Minibinder edits against a Paenibacillus N-acetyltransferase

This site on a Paenibacillus N-acetyltransferase sets a run of acidic side chains beside nonpolar patches and exposed backbone. A binder has to cover the nonpolar surface without stranding the charged and polar groups that it separates from water. All structures and binding effects here are predicted by computation, and none is measured.

Target sequence: MDRIRKMNVEDASLIAGWQYPEPYDLYSMDGSEEDIAELLNGDYVSARDDEGRLIGFYCTGISARVPGGYEAGIYDDNTLIDFGLGMKPKLTGQGHGVRFVEEGMGYVQTVFPGRGMRLVVAAFNGRAIRVYEKIGFRSICSFISLVNGVETEFICMVNDNAQLAPNTP

Starting design, a 68-residue minibinder: SASERAARVFLEVLLYMAQRLGSLAGAGPGFWASAFKEALRVLAREYELSEEEQRIIREEWAELRRSQ

Backbone model:
Amino acid sequence: MDRIRKMNVEDASLIAGWQYPEPYDLYSMDGSEEDIAELLNGDYVSARDDEGRLIGFYCTGISARVPGGYEAGIYDDNTLIDFGLGMKPKLTGQGHGVRFVEEGMGYVQTVFPGRGMRLVVAAFNGRAIRVYEKIGFRSICSFISLVNGVETEFICMVNDNAQLAPNTP
Amino acid sequence: SASERAARVFLEVLLYMAQRLGSLAGAGPGFWASAFKEALRVLAREYELSEEEQRIIREEWAELRRSQ
Repeated sequence: MDRIRKMNVEDASLIAGWQYPEPYDLYSMDGSEEDIAELLNGDYVSARDDEGRLIGFYCTGISARVPGGYEAGIYDDNTLIDFGLGMKPKLTGQGHGVRFVEEGMGYVQTVFPGRGMRLVVAAFNGRAIRVYEKIGFRSICSFISLVNGVETEFICMVNDNAQLAPNTP
Repeated sequence: SASERAARVFLEVLLYMAQRLGSLAGAGPGFWASAFKEALRVLAREYELSEEEQRIIREEWAELRRSQ
């Protein structure tokens, strides 16, 4: 079964309408044409379950970056692939996170073999942070950014390629 | 013309976003679209942009964001 597909307009429209409950609402889009166009920009893929149902998305590159990270200097390291993901809201918090992230990492390693990965996560999202740590991401720094006028801490996490693709045995 | 005015305001949208890059709200995938929408909302009100002018600006943004 093809579990990872190039983003299409139908999936992008569904994803753009997903609503996350507080405190995760900062990850919600609003279904606008801009959200759909961003999802269709070439950096995104959809993720599906064994029945072909949409369960999430992954993205790489500049689309996965958070503008506040530039001021923090986290994007100065060009050896890392920026990794972004989102799971369907109904599926979050139900024990699917590790597999979802592992499948996304596998996709990225297929496209960018031997490269380490970087992601940014809100510090309050302990559930996501624990999932990333289980898989081998480690926090390397944090920074403050405003979200709806409130200072919010974000954590930069990396998973280097030492575990995935050692250069020399 | 509507097209000319839209092009000029689009440049101001980009400047607005650049000036506020580190202070814009949002996290993770989709932030760029959210930052653009906020900038357009502010400047569309300031310049009293027509729906057609706003549509043109949104199309320019979508084209700029296209990576391939």

At the start, binder L21, F31 and W32 gather around target P67, while binder K37, R58 and R65 form salt bridges with the acidic stretch from target D30 to E38. All edits are to the binder, and each round is compared with the baseline, the best design so far.

Round 1. A33M replaces an alanine in the binder's second helix that rests against target E34 and D35. The predictions suggest that it may render the binder less potent than the baseline, and it is dropped. The variant has no reliable placement on the target. A long nonpolar side chain probably lacks room this close to the acidic helix.

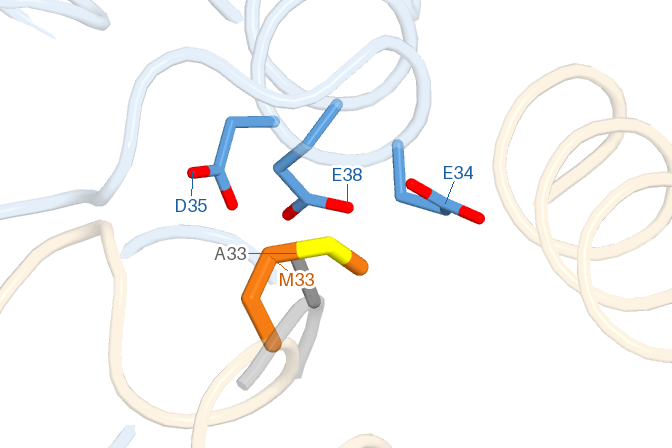
A33M near target E34, D35 and E38, with the old side chain gray, the new one orange and target residues blue. These views use one predicted model apiece and draw its polar contacts as dashes; only those that persist from model to model count as bonds in the text.

Round 2. R66E reverses the charge of a third-helix residue that only grazes target N41. Predicted binding strength seems higher than for the baseline, and the edit is kept. The glutamate settles against N41, binder A33 reaches target E38, and binder R65 hydrogen-bonds to target S63, although binder W32 loses contact with target P67. The benefit may come from a small adjustment in fit, since no new salt bridge appears.

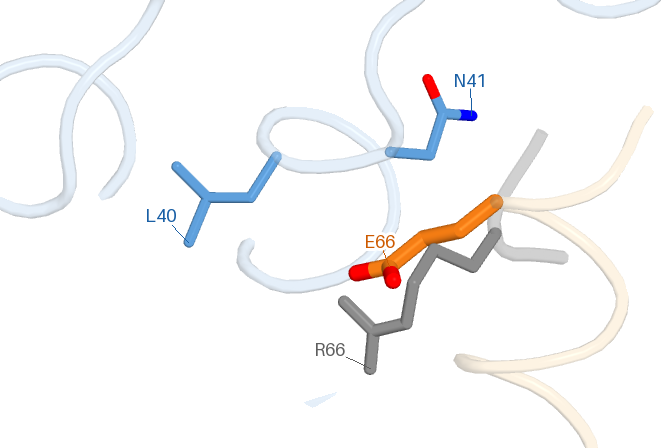
R66E with target L40 and N41.

Round 3. A27K+R55Q+A62Y changes a loop alanine lying against target L26 and F154, plus two third-helix residues with no lasting target contact. The combination is predicted to help binding and becomes the baseline. Binder K27 hydrogen-bonds to the backbone of target L26 and S28. Binder Q55 and Y62 hydrogen-bond to target E33, and the tyrosine also lies across target E33, E34 and A37. This wider coverage plausibly outweighs a new closeness between like-charged binder E59 and target E33, but no single edit can take the credit.

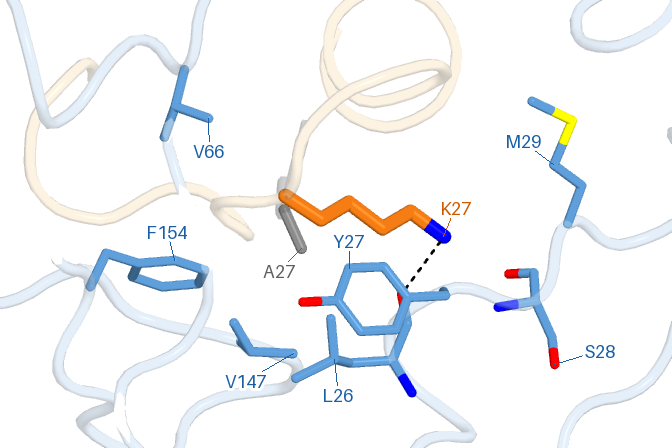
A27K with target L26, Y27, S28 and F154.

Round 4. R65I replaces the arginine that forms a salt bridge with target E38 and a hydrogen bond with target S63. Predicted target engagement is greatly reduced, so the arginine stays. No convincing bound arrangement emerges. Isoleucine can make neither interaction, and it probably leaves E38 short of a partner.

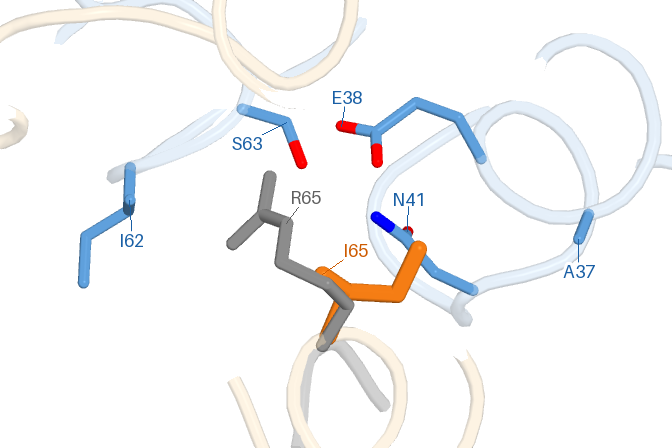
R65I, laid onto the earlier design's pose, with target A37, E38, N41 and S63.

Round 5. A25V enlarges a loop residue in faint contact with target L146, V147 and N148. With it in place, the binder is predicted to roughly match the baseline, which is retained. The valine only skims target L146, V147 and F154, and binder P29 loses contact with target C59. The extra methyl groups apparently find no pocket to fill.

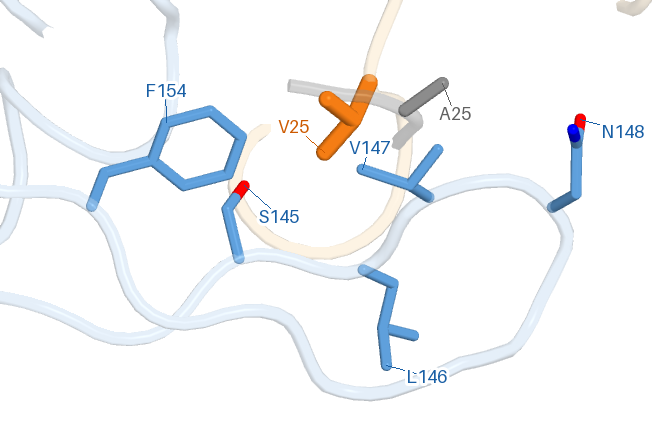
A25V with target L146, V147, N148 and F154.

Round 6. G26N+R58K+E66Y changes a glycine that shares a backbone hydrogen bond with target L146, the arginine paired with target E34, and a glutamate now only brushing target N41. As far as predicted binding goes, the set is highly detrimental and is discarded. The variant cannot be placed with confidence. The shorter lysine may reach E34 poorly, or the loop may be disturbed, but these edits cannot be judged separately.

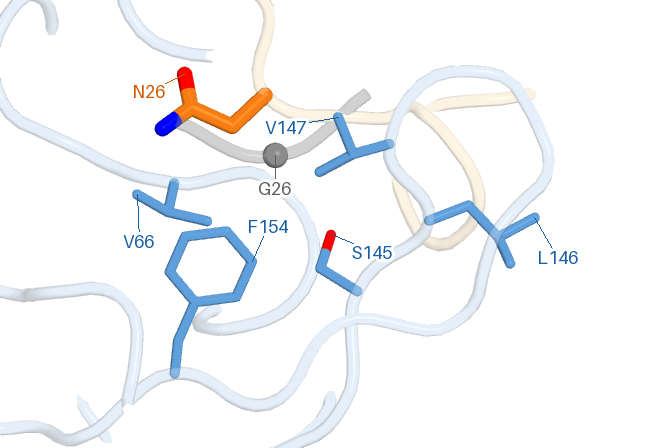
G26N with target S145, L146, V147 and F154.

Round 7. F36Y adds a hydroxyl to the second-helix ring that leans on target E34. In the model, it may render the binder far less potent, and the baseline stands. The tyrosine still meets E34, but binder Q55 loses its hydrogen bond to target E33 and binder P29 leaves target C59. Binder E59 also moves away from E33. The hydroxyl may be hard to accommodate and so disturb the neighboring helix.

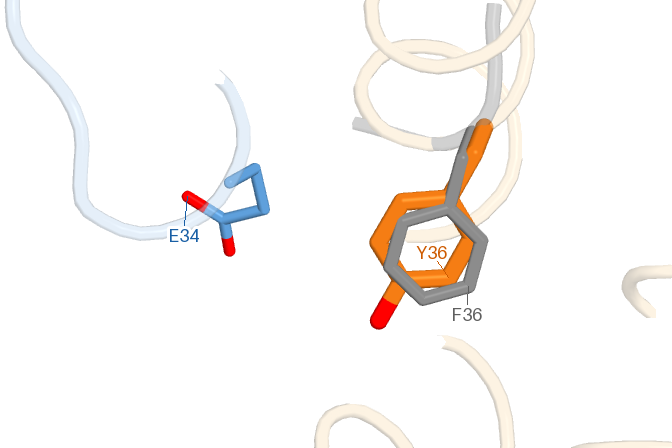
F36Y with target E34.

Round 8. G30P replaces a loop glycine, just ahead of the second helix, that lightly contacts target M29, E38 and Y44. Computed binding strength seems higher than for the baseline, and the edit is carried forward. The proline nestles against target M29, D35 and E38. Binder G26 gains a backbone hydrogen bond with target N148, and binder P29 trades target Y44 for L26 and Y27, while binder K27 loses some of its contacts. Proline likely fills space and stiffens the loop in a useful shape.

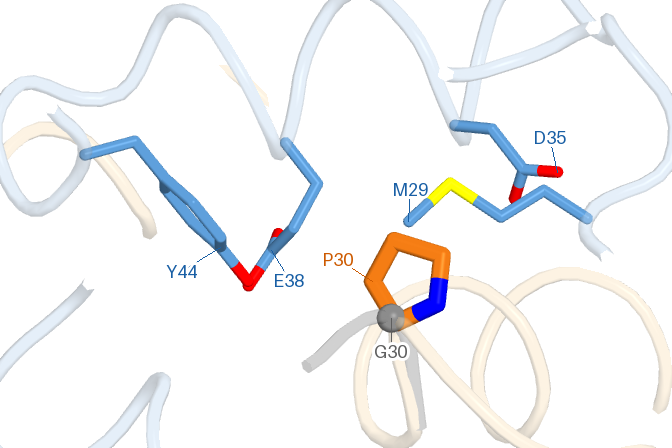
G30P with target M29, D35, E38 and Y44.

Round 9. F36H puts a smaller, more polar ring in place of the phenylalanine against target E34. It is predicted to hurt binding and is set aside. The histidine hardly reaches E34, and a regained hydrogen bond from binder R65 to target S63 does not compensate. Together with the tyrosine result, this suggests that the position suits a wholly nonpolar ring.

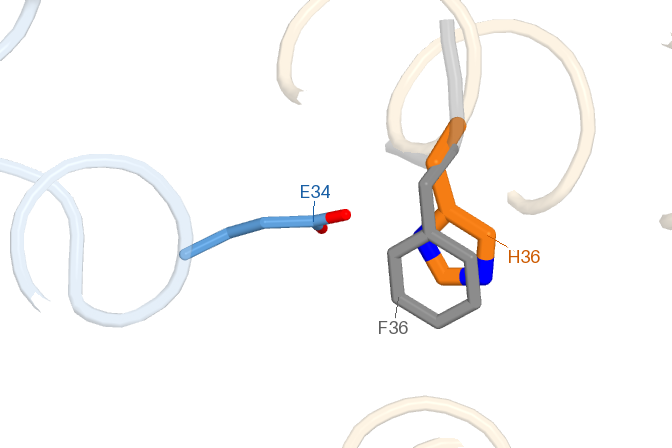
F36H with target E34.

Round 10. G26L adds a side chain to the loop glycine whose backbone bonds to target N148. Modelled target engagement is improved, and this variant becomes the baseline. The leucine's backbone hydrogen-bonds with both target L146 and N148. Binder R65 bonds to target S63 and binder Q68 to target D43, while binder P29 leaves target L26 and binder S67 loses a backbone bond with target N41. Leucine is less flexible than glycine and may hold the loop in line with the target strand. Evidently this position need not be glycine, despite round 6.

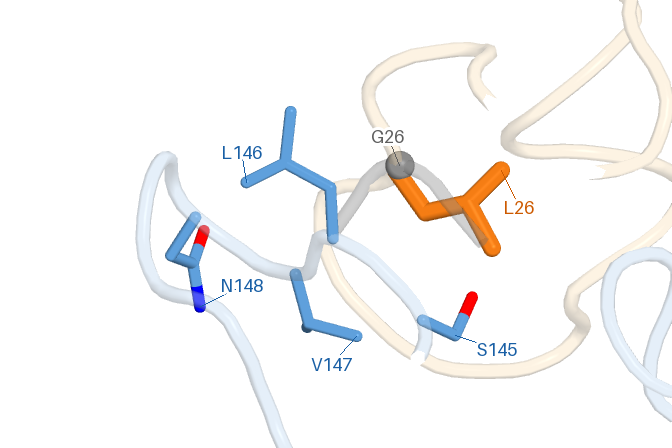
G26L with target S145, L146, V147 and N148.

Round 11. L64F enlarges a third-helix residue that has no persistent contact with the target. With it in place, the binder is predicted to underperform the baseline by a wide margin, so the leucine remains. The model finds no dependable binding position. Target contacts do not explain this, though the ring may crowd the binder's own helices.

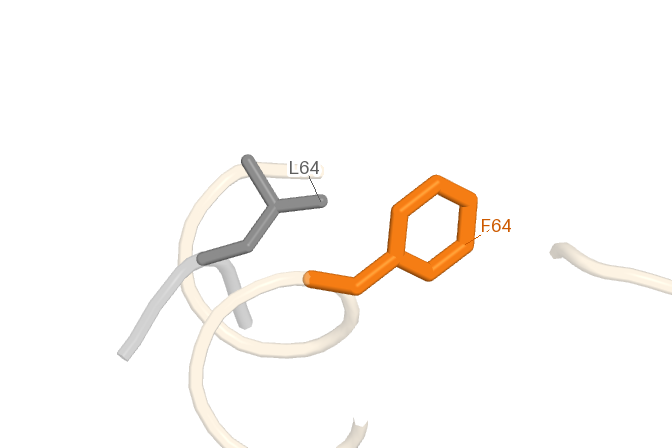
L64F, with no target residue close enough to be drawn.

Round 12. W32Y replaces the second-helix tryptophan that hydrogen-bonds to the backbone of target I62 and R65 and fits against target I62, P67 and Y70. For predicted binding, the edit is severely detrimental and is not kept. The bound arrangement becomes uncertain. Tryptophan combines a broad flat face with a fixed hydrogen-bond donor, and tyrosine, with a smaller ring and its donor elsewhere, probably cannot serve both purposes.

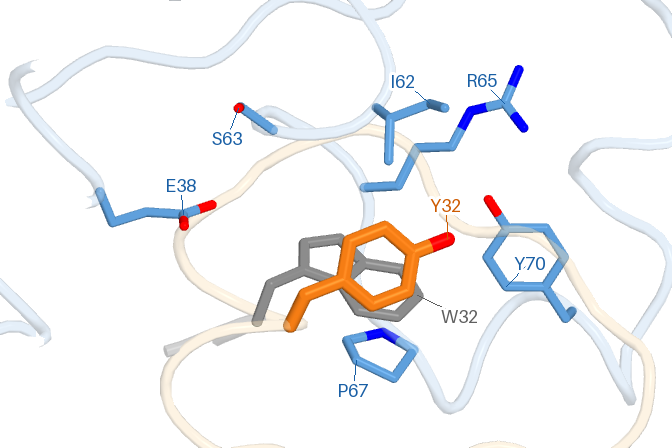
W32Y, laid onto the earlier design's pose, with target I62, R65, P67 and Y70.

Round 13. L24A+K27S+P29Q changes three loop residues: binder L24 grazes target L146, binder K27 grazes target V147 and N148, and binder P29 sits against target Y27. The calculation suggests that the set may render the binder much less potent, and the baseline holds. The binder shifts on the target. Its A24 and S27 make no lasting contact, and its Q29 only skims a patch around target Y44 and S63. Binder L21 loses target G68 and Y70, and binder L26 loses its backbone bond with target L146. The loop has probably lost its shape, though which edit is responsible is unknown.

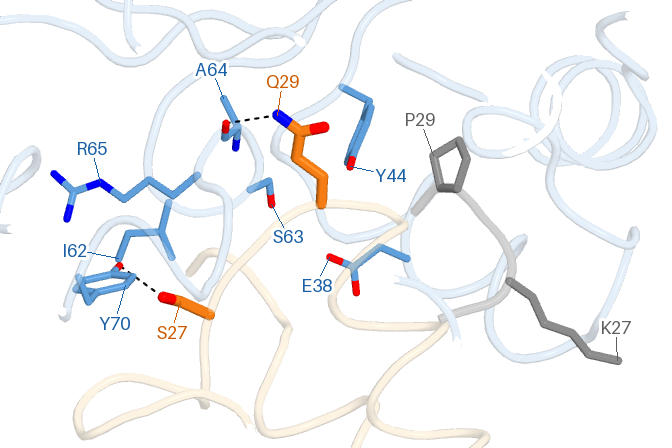
P29Q and K27S, with the old binder laid onto the new pose, near target E38, Y44, S63 and A64.

Round 14. E59A removes a third-helix negative charge that lies close to target E33. Predicted binding strength seems about level with the baseline, so the edit is not adopted. The alanine makes no lasting target contact, and the hydrogen bonds from binder R65 to target S63 and binder Q68 to target D43 disappear. Either the repulsion is mild, perhaps screened by water, or those losses offset its removal.

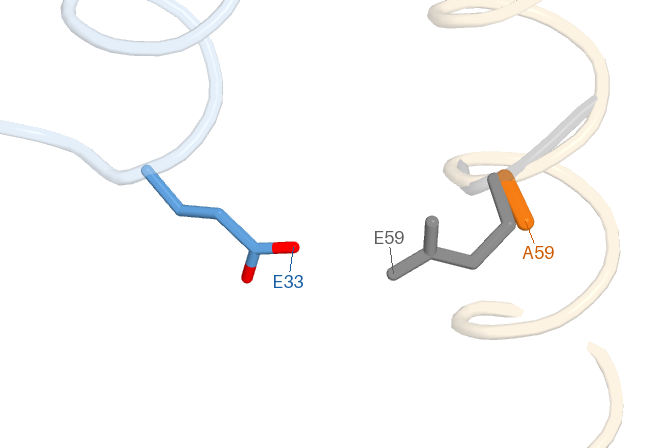
E59A with target E33.

Round 15. Y62F removes the hydroxyl from the tyrosine that hydrogen-bonds to target E33 and covers target E33, E34 and A37. It is predicted to leave binding essentially unchanged, and the baseline keeps its tyrosine. Phenylalanine covers the same residues without that hydrogen bond. Binder S67 regains bonds to the backbone of target N41, while those to target S63 and D43 lapse. The ring therefore seems to matter more than its hydroxyl.

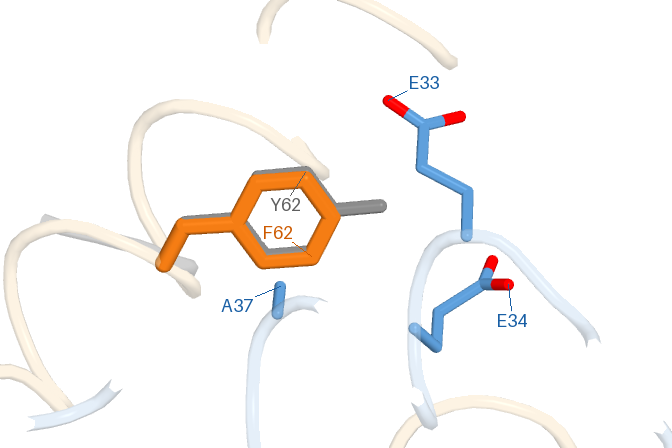
Y62F with target E33, E34 and A37.

Round 16. F31M replaces the second-helix ring that sits among target V66, P67 and F154. Computed target engagement is sharply reduced, and the edit is rejected. Methionine keeps V66 and F154 but loses P67. The bonds to target S63 and D43 also go, and a backbone bond with target N41 returns, but round 15 tolerates similar changes. The likelier cause is that a flexible chain cannot span this nonpolar patch as a flat ring does.

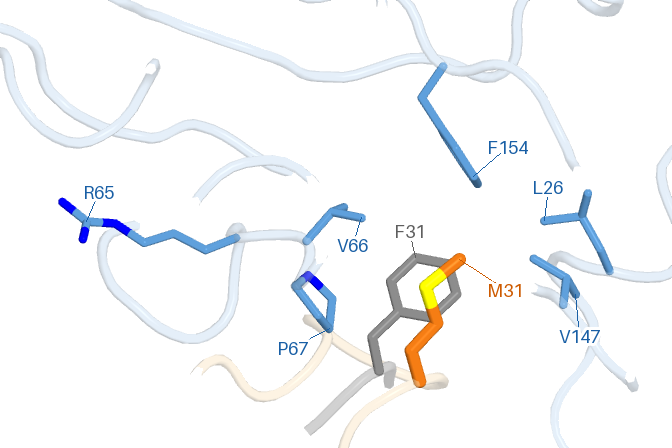
F31M with target V66, P67, V147 and F154.

Round 17. F36H is tried again, now on the baseline containing G26L, where the phenylalanine still contacts target E34. With histidine in place, the binder is predicted to fall far short of the baseline, which is unchanged. This time there is no trustworthy placement. The direction agrees with round 9 and again suggests that a polar ring fits poorly.

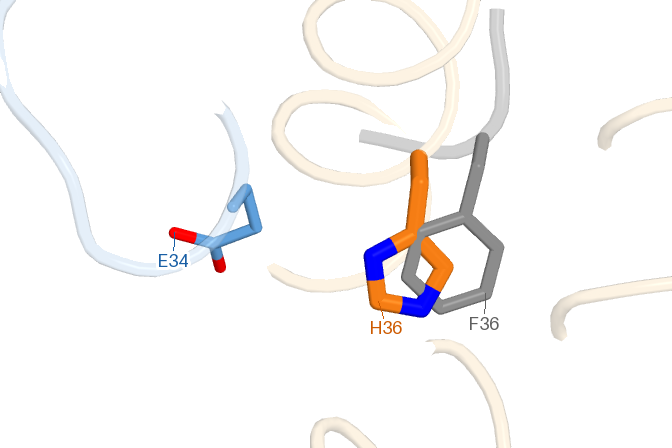
F36H in the G26L background, with target E34.

Round 18. F36Y also returns, replacing the same ring against target E34 in a baseline that has since gained G30P+G26L. As far as modelled binding goes, it is strongly detrimental and is dropped. The variant has no well-defined position on the target. The loop edits do not rescue tyrosine, which supports the idea that its hydroxyl is a local problem.

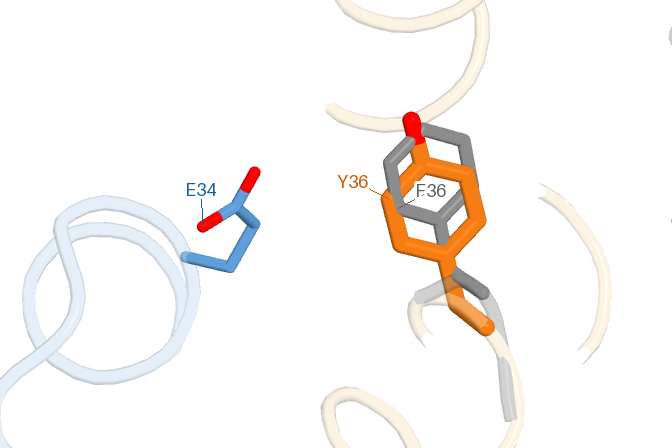
F36Y in the G30P+G26L background, with target E34.

Round 19. Y62R puts a positive charge in place of the ring that covers target E33, E34 and A37 and hydrogen-bonds to E33. According to the prediction, it may render the binder far less potent, and the tyrosine stays. The arginine forms salt bridges with E33 and E34, and binder R65 and E66 gain contact with target E38 and A37, respectively. However, binder Q55 loses its bond to E33, binder R58 its salt bridge with E34, and binder L21 its backbone bond with target G68. The arginine probably competes for acids that already have partners while giving up the ring's broad contact.

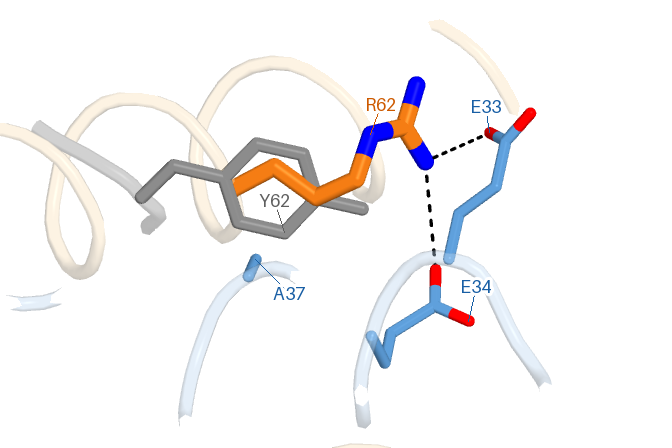
Y62R with target E33, E34 and A37.

The best design overall is the round 10 baseline, which carries G26L+A27K+G30P+R55Q+A62Y+R66E. It is predicted to bind far better than the starting design, and its interface is modelled with confidence.

Final design: SASERAARVFLEVLLYMAQRLGSLALKGPPFWASAFKEALRVLAREYELSEEEQQIIREEWYELRESQ

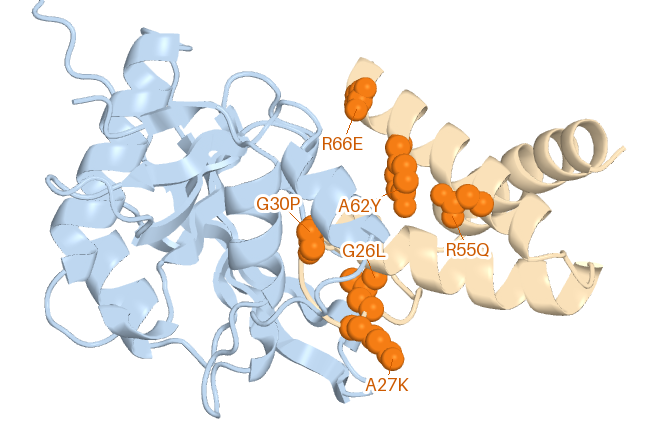
The final complex, with the target pale blue, the binder pale orange and side chains that differ from the start shown as orange spheres.

Against this target, the predictions favor aromatic side chains at the center of the interface: binder F31 across target V66, P67 and F154, and binder W32 against target I62, P67 and Y70, bonded to the nearby backbone. They also favor a conformationally restrained loop, with binder P30 against target M29, D35 and E38, and the backbone of binder L26 paired with target L146 and N148. Binder L21 and P29 add contacts, though neither is tested alone.

Along the acidic stretch, the predictions favor a mix of charges and rings. Binder R65 pairs with target E38, R58 with target E34, and K37 with target D30 and D35, although only R65 is tested by itself. Binder position 36 prefers phenylalanine, position 62 accepts tyrosine or phenylalanine, position 33 does better with alanine than methionine, and position 66 does better with glutamate than arginine. The edits tried at binder positions 25 and 59 make little difference.

The predictions disfavor polar rings at binder position 36, replacing the rings at 31 and 32, removing the charge at 65, and extra bulk at 33 or 64. They also disfavor arginine at 62, where added salt bridges come at the expense of existing ones.